# Designing a minibinder against leucine-rich repeat-containing protein 59

Target, leucine-rich repeat-containing protein 59 from Protostomia: MAKNSLRDRVDGNELDLSLSNLSVVPVKEIAALKKANHLDLSCNQLKALNDIFSTSLTHLVKIDLSKNQLTSLPHNFGSLKNLQHLDVLGNQLTTLPVSFCQLIKLKWLDLKDNPIEEPLKTVAGNCLNDAECKKCAQKVRKCKCFMLSGV

Starting design: DDDEDDEEDEEEERLFLHFQRNINQIGPLVFEFISEPDVFELFLKLIDAEDEEEQDYWFGRLKELLEERERERERRQGKGGGKSR

Structure prediction before any mutation:
Amino acid sequence: MAKNSLRDRVDGNELDLSLSNLSVVPVKEIAALKKANHLDLSCNQLKALNDIFSTSLTHLVKIDLSKNQLTSLPHNFGSLKNLQHLDVLGNQLTTLPVSFCQLIKLKWLDLKDNPIEEPLKTVAGNCLNDAECKKCAQKVRKCKCFMLSGV
Amino acid sequence: DDDEDDEEDEEEERLFLHFQRNINQIGPLVFEFISEPDVFELFLKLIDAEDEEEQDYWFGRLKELLEERERERERRQGKGGGKSR
């Protein structure tokens, strides 16, 4: 039924839900499409993701959440154990969840155009190019490990 | 020859695990003093370290500074009634 429309948006390993006026992620429908391990949710109206996002979509390797209205990511976001590439450009994030240190495969992160607070703001850098986004992923994971060790 | 990418990933993970072991020793104390500029600078140097030698150097510098700040706090809280010379 609604799942048929999502299958039509799959091209190889990619599921393109960009520019789709989404305010809620259709997690169950996406989870059924295990071969689509690249998810584009850019340019929607997402304000939050729930914890089910992180526990249900563990097959994802690349996620584009750029240009939404996210104020936070779920506290269990580190459950995305296969995630290598995360784009959150142009949201309203002030910080990232402590579980980010658990993203052991994360190689690329774009935090540009978010109101990130210190110390994470300085740690993340400017994310102006591919090399800076790769360094951002490494440094942010380290920074969040400090916050985890403080618990 | 692209075998370098796999070796770089393994080295980065090994470096990250070494980092985790070091910070487990000082994590809570860092946040008590992170607003101080010299603590913040050493924290950033440790985050930016690119090999185990750099990590160990900056970790040692940060740990030493935190211990000095803790000694100073102890003097203010209960041992500072008299002047030390």

All structures were modeled, so every effect on binding is a prediction rather than a measurement.

## Trial 1

Predicted affinity for Glu12→Tyr + Gly27→His was compromised, leaving the starting sequence as the working design. On the binder's first helix, Tyr12 lay against target Gln138 and Arg141, while His27 reached target Phe146, Ser149 and Gly150. However, binder Leu46 and Ile47 lost target Phe146, suggesting that the added bulk disturbed existing packing.

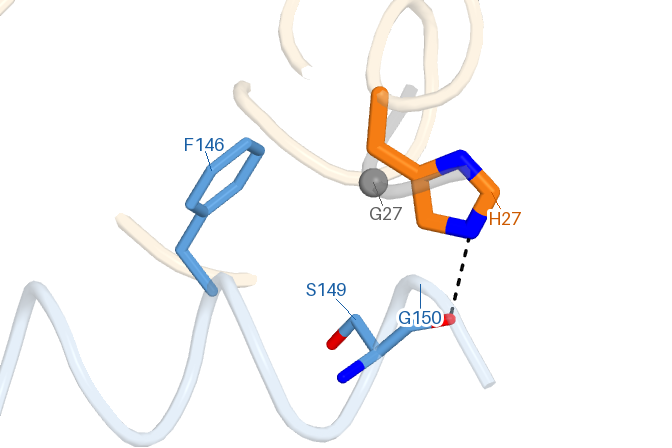
Gly27→His beside target Phe146, Ser149 and Gly150, with close-ups showing old side chains in gray, new ones in orange and target residues in blue. Throughout, dashed lines are the polar contacts of just the one model drawn; the discussion ignores those that don't recur across predictions.

## Trial 2

With Ile26→Gln + Ile47→Ala + Asp48→Gln, affinity was expected to fall sharply, and no reliable complex emerged. On the second helix, Ile47 had rested against target Lys139, Lys142 and Phe146, and Asp48 had formed a salt bridge with that lysine at 139. Ile26 had only grazed the target. Removing hydrophobic bulk and a complementary charge together may have unseated the helix.

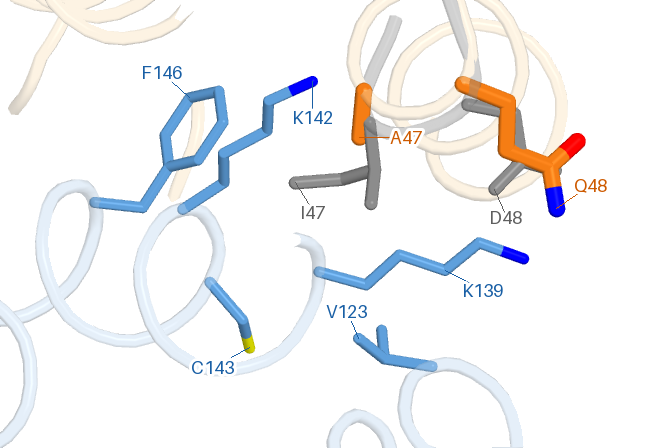
Ile47→Ala + Asp48→Gln, laid onto the earlier pose near target Lys139, Lys142 and Phe146.

## Trial 3

The Phe16→Asp + Ile23→Leu variant's predicted grip was far looser, and its placement was uncertain. Phe16 had covered target Arg141, Lys142 and Cys145, and Ile23 had touched target Cys145 and Phe146. Aspartate might seem suited to basic neighbors, but it cannot cover their long hydrocarbon stems as a ring does. That was the likelier cost, though neither mutation was tried alone.

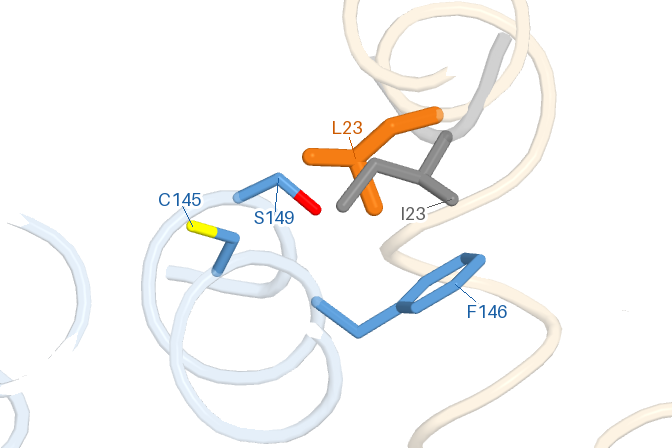
Ile23→Leu near target Cys145, Phe146 and Ser149.

## Trial 4

The Pro28→Tyr + Glu50→Tyr variant was predicted to associate much less readily than the working design and had no dependable pose. Pro28 had only brushed target Ser149 and Gly150, and loop residue Glu50 had no lasting partner, so the contacts did not explain the loss.

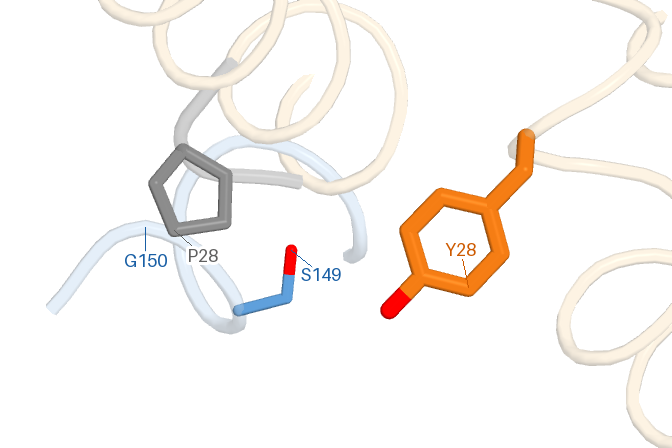
Pro28→Tyr, laid onto the earlier pose near target Ser149 and Gly150.

## Trial 5

Modeled affinity declined for Asp9→Ala + Ile23→Val + Leu44→Ala. Val23 still met target Cys145 and Phe146, but Ala9 gave up the salt bridge to target Lys107, and Ala44 no longer reached target Thr122. The alanines, lacking charge and reach, seemed the likelier causes.

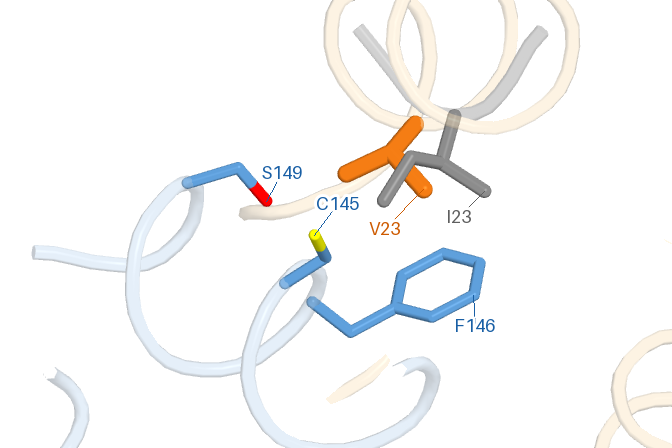
Ile23→Val near target Cys145, Phe146 and Ser149.

## Trial 6

With Pro28→Leu + Asp48→Thr, a steep drop in affinity was predicted, and the binder could not be placed reliably. Threonine could not supply the charge that Asp48 had offered target Lys139. Replacing proline may also have altered the shape of the first helix.

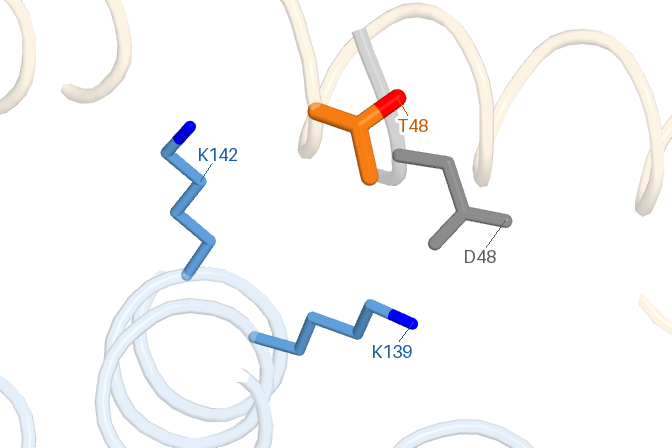
Asp48→Thr near target Lys139 and Lys142.

## Trial 7

The computed grip of Phe31→Gln + Phe40→Asn was looser than the working design's. Gln31 kept target Phe146 but lost Met147, while Asn40, on the second helix, abandoned target Pro119 and Thr122. These largely nonpolar surfaces were probably poor partners for polar amides.

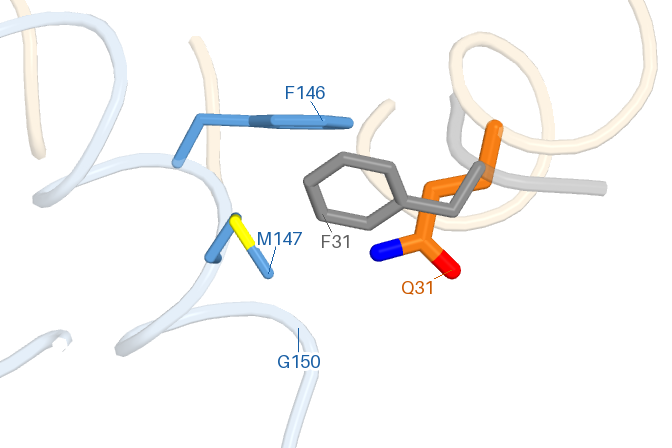
Phe31→Gln near target Phe146, Met147 and Gly150.

## Trial 8

The Phe19→Met + Asp48→Tyr variant was expected to associate less readily. Met19 preserved the ring's contacts with target Lys142 and Phe146. Tyr48 lay along target Lys139 and hydrogen-bonded to the backbone of target Val123, but these contacts may not have repaid the lost salt bridge.

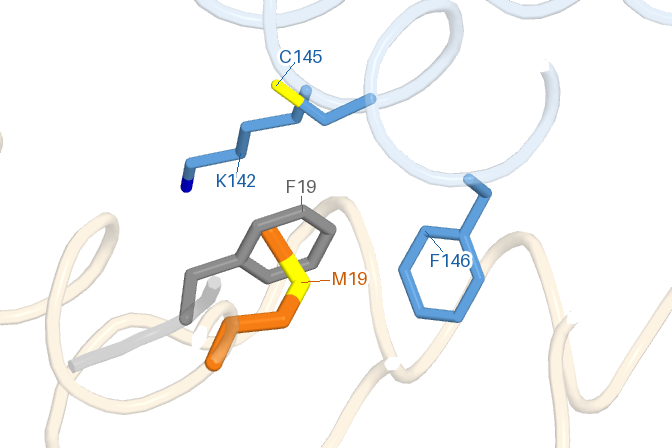
Phe19→Met near target Lys142, Cys145 and Phe146.

## Trial 9

Predicted affinity for Phe19→Asp + Pro28→Leu was reduced. Leu28 settled against target Gly150, but Asp19 held neither of the former partners, target Lys142 and Phe146. The binder's salt bridge to target Lys107 also disappeared. As at position 16, an acid seemed a poor substitute for a ring, even beside a lysine.

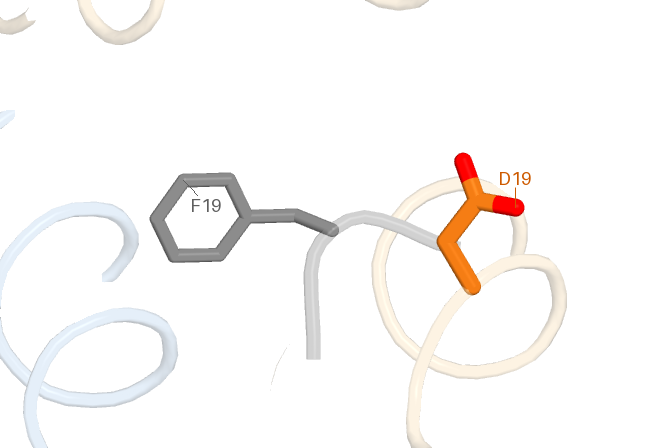
Phe19→Asp, with the old binder laid onto the new pose and no target residue close enough to draw.

## Trial 10

With Asp9→Glu + Val30→Leu, affinity was predicted to rise greatly, and this became the working design. Both first-helix residues grew longer while keeping their chemistry and partners: Glu9 paired with target Lys107, and Leu30 met target Phe146. Binder Glu13 gained target Ile104, and binder Ile34 gained target Phe146 as Phe19, Leu46 and Ile47 lost it. Extra reach may have let the helix sit better, though the credit could not be divided.

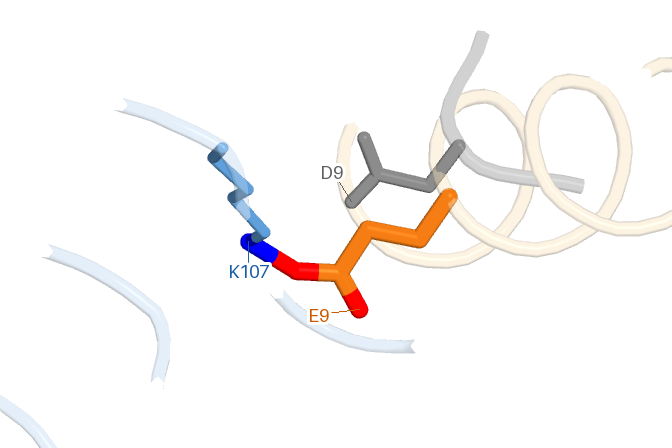
Asp9→Glu beside target Lys107.

## Trial 11

The Phe16→Leu + Phe43→Trp variant's modeled grip was much looser, with no trustworthy pose. Leucine offered less surface for target Arg141, Lys142 and Cys145, while tryptophan enlarged a second-helix ring that had adjoined target Phe146. Underfilling one site or crowding the other could have been responsible.

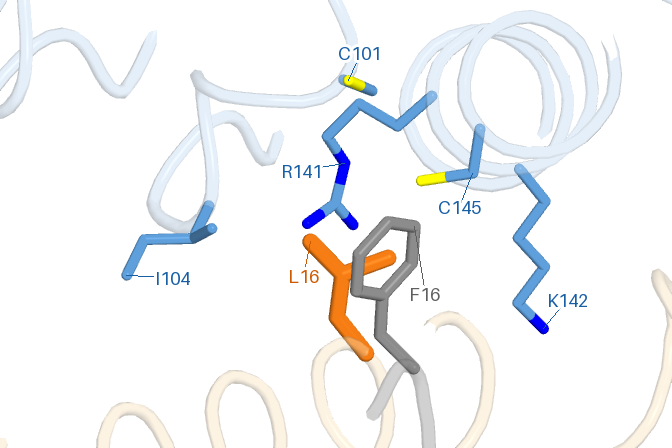
Phe16→Leu near target Ile104, Arg141, Lys142 and Cys145.

## Trial 12

The Pro28→Gln + Leu30→Val variant was predicted to associate far less readily. Gln28 only skimmed the target. Val30 still touched target Phe146, but binder Glu13 lost target Ile104 and Arg141, and other contacts drifted back toward the starting arrangement. This supported a role for Leu30, although losing the proline clouded the comparison.

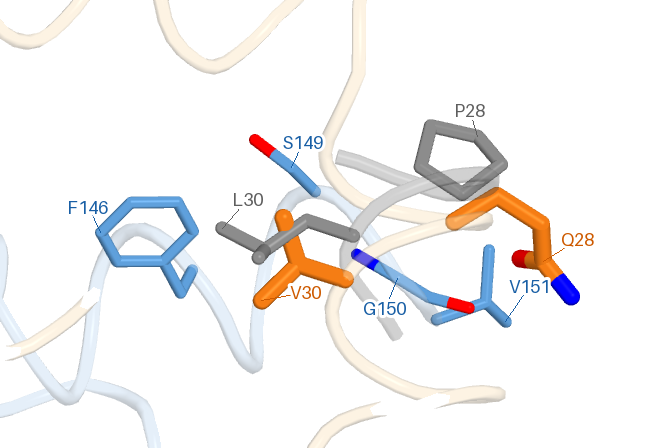
Pro28→Gln + Leu30→Val near target Phe146, Ser149, Gly150 and Val151.

## Trial 13

Computed affinity for Phe31→Met + Ile34→Phe + Ile47→Leu was compromised. Met31 retained target Phe146 and Met147, and Phe34, in the loop after the first helix, added target Pro119. Leu47 exchanged target Cys143 for Val123 and lost the backbone hydrogen bond to target Lys142. Binder Glu13 again lost its partners, suggesting that a local change had shifted the wider fit.

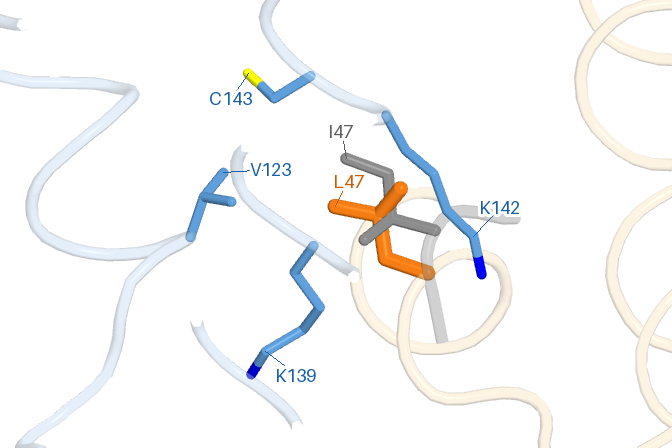
Ile47→Leu near target Val123, Lys139, Lys142 and Cys143.

## Trial 14

With Gly27→Thr + Pro28→Tyr + Leu44→His, affinity was expected to decrease sharply. Thr27 pressed against target Phe146 and Ser149, while Tyr28 found no stable partner. His44 traded nonpolar contact with target Thr122 and Val123 for a hydrogen bond to target Lys139. Filling the space over the glycine or giving up leucine's packing may have hurt.

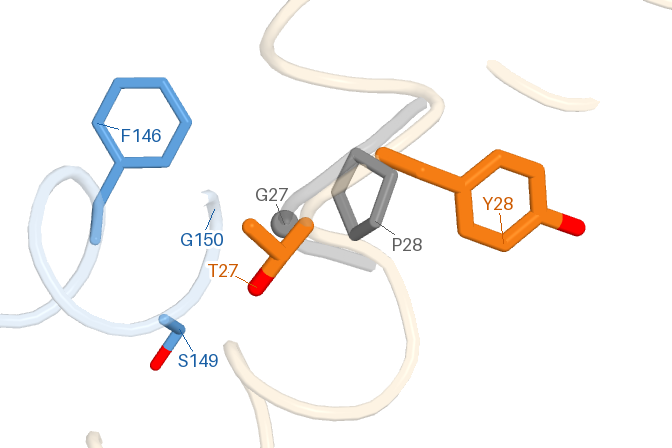
Gly27→Thr + Pro28→Tyr near target Phe146, Ser149 and Gly150.

## Trial 15

The Glu12→Asp + Phe31→Met + Ile34→Phe variant's predicted grip was tighter, and it became the working design. Flexible Met31 added target Gly150 to Phe146 and Met147, and the Phe34 ring spanned target Pro119 and Phe146. Asp12 made no lasting contact, where glutamate had only grazed target Gln138. Binder Glu9 gained target Lys105, while Asp48 lost its bridge to target Lys139.

Trial 13 had shared Met31 and Phe34, so the different outcome lay with keeping Ile47, introducing Asp12, or both.

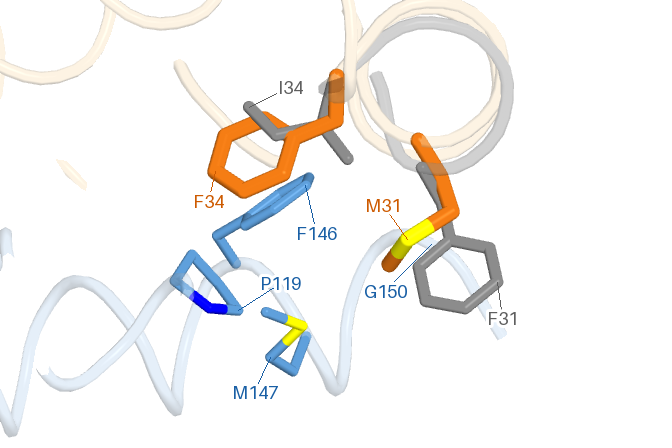
Phe31→Met + Ile34→Phe near target Pro119, Phe146, Met147 and Gly150.

## Trial 16

The Gln20→Glu + Ile47→Leu + Gln55→Glu variant was expected to associate less readily. Glu20 still touched target Cys145, Leu47 kept isoleucine's partners, and Glu55, on the third helix, stayed clear of the target. The contacts offered no explanation, though Leu47 had again accompanied a decline.

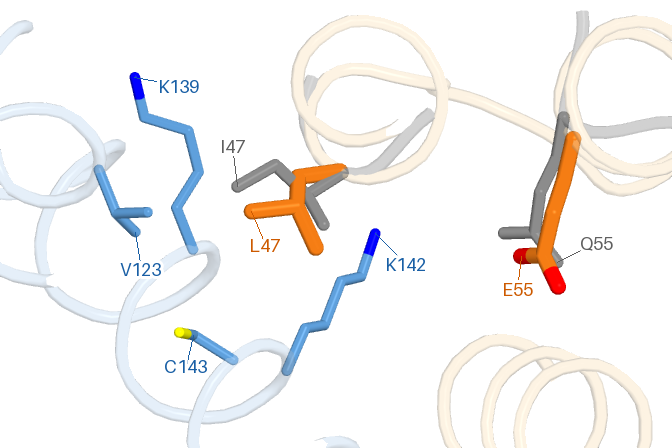
Ile47→Leu + Gln55→Glu, with target Val123, Lys139, Lys142 and Cys143.

## Trial 17

Predicted affinity for Asp12→Glu + Phe34→Asn + Phe43→Tyr was severely compromised. Glu12 hydrogen-bonded to target Gln138, and Tyr43 to the backbone of target Lys142 and Cys143. However, Asn34 lost target Pro119, and binder Leu44 lost target Val123. The new polar bonds apparently did not offset lost packing and the cost of burying a hydroxyl.

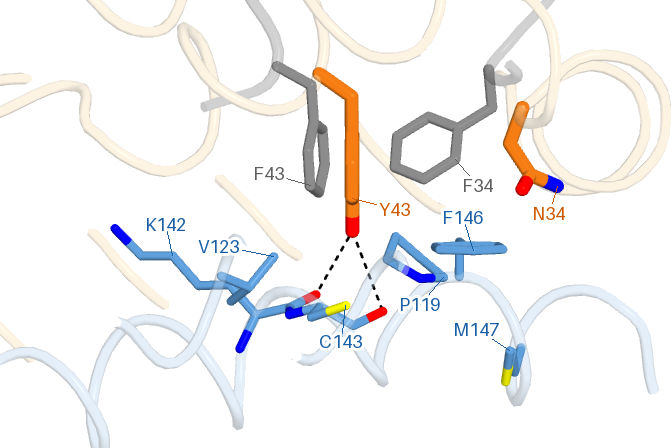
Phe43→Tyr + Phe34→Asn near target Pro119, Lys142, Cys143 and Phe146.

## The best design

The best design came from trial 15 and carried Asp9→Glu + Glu12→Asp + Val30→Leu + Phe31→Met + Ile34→Phe. It was predicted to bind far better than the start, with a confidently modeled interface.

Final sequence: DDDEDDEEEEEDERLFLHFQRNINQIGPLLMEFFSEPDVFELFLKLIDAEDEEEQDYWFGRLKELLEERERERERRQGKGGGKSR

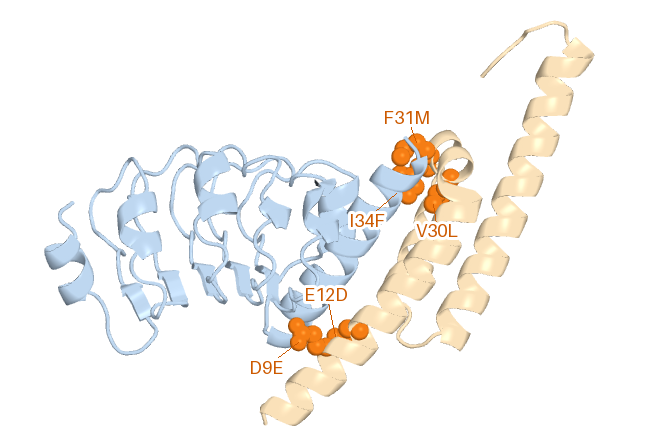
The whole final complex, with the target pale blue, the binder pale orange and side chains that differ from the start as orange spheres.

## What the target wants

The predictions favored a hydrophobic cluster around target Phe146, formed by binder Ile23, Leu30, Met31, Phe34 and Phe43. Binder Phe16 and Phe19 covered target Lys142 and Cys145, while Phe34, Phe40, Leu44 and Ile47 extended the nonpolar surface across target Pro119, Thr122 and Val123. Acids suited the rim: in the final model, binder Asp5, Glu13 and Asp48 paired with target Lys107, Arg141 and Lys135, respectively, and Glu9 lay against target Lys105.

The predictions disfavored small or polar replacements for the binder's hydrophobic residues, larger rings at 43, leucine at 47, removing the acid at 48, and replacing Gly27 or Pro28. Because mutations always came in groups, these preferences remained inferences. Overall, the models favored modest changes in length and shape that preserved nonpolar packing over new hydrogen bonds gained at its expense.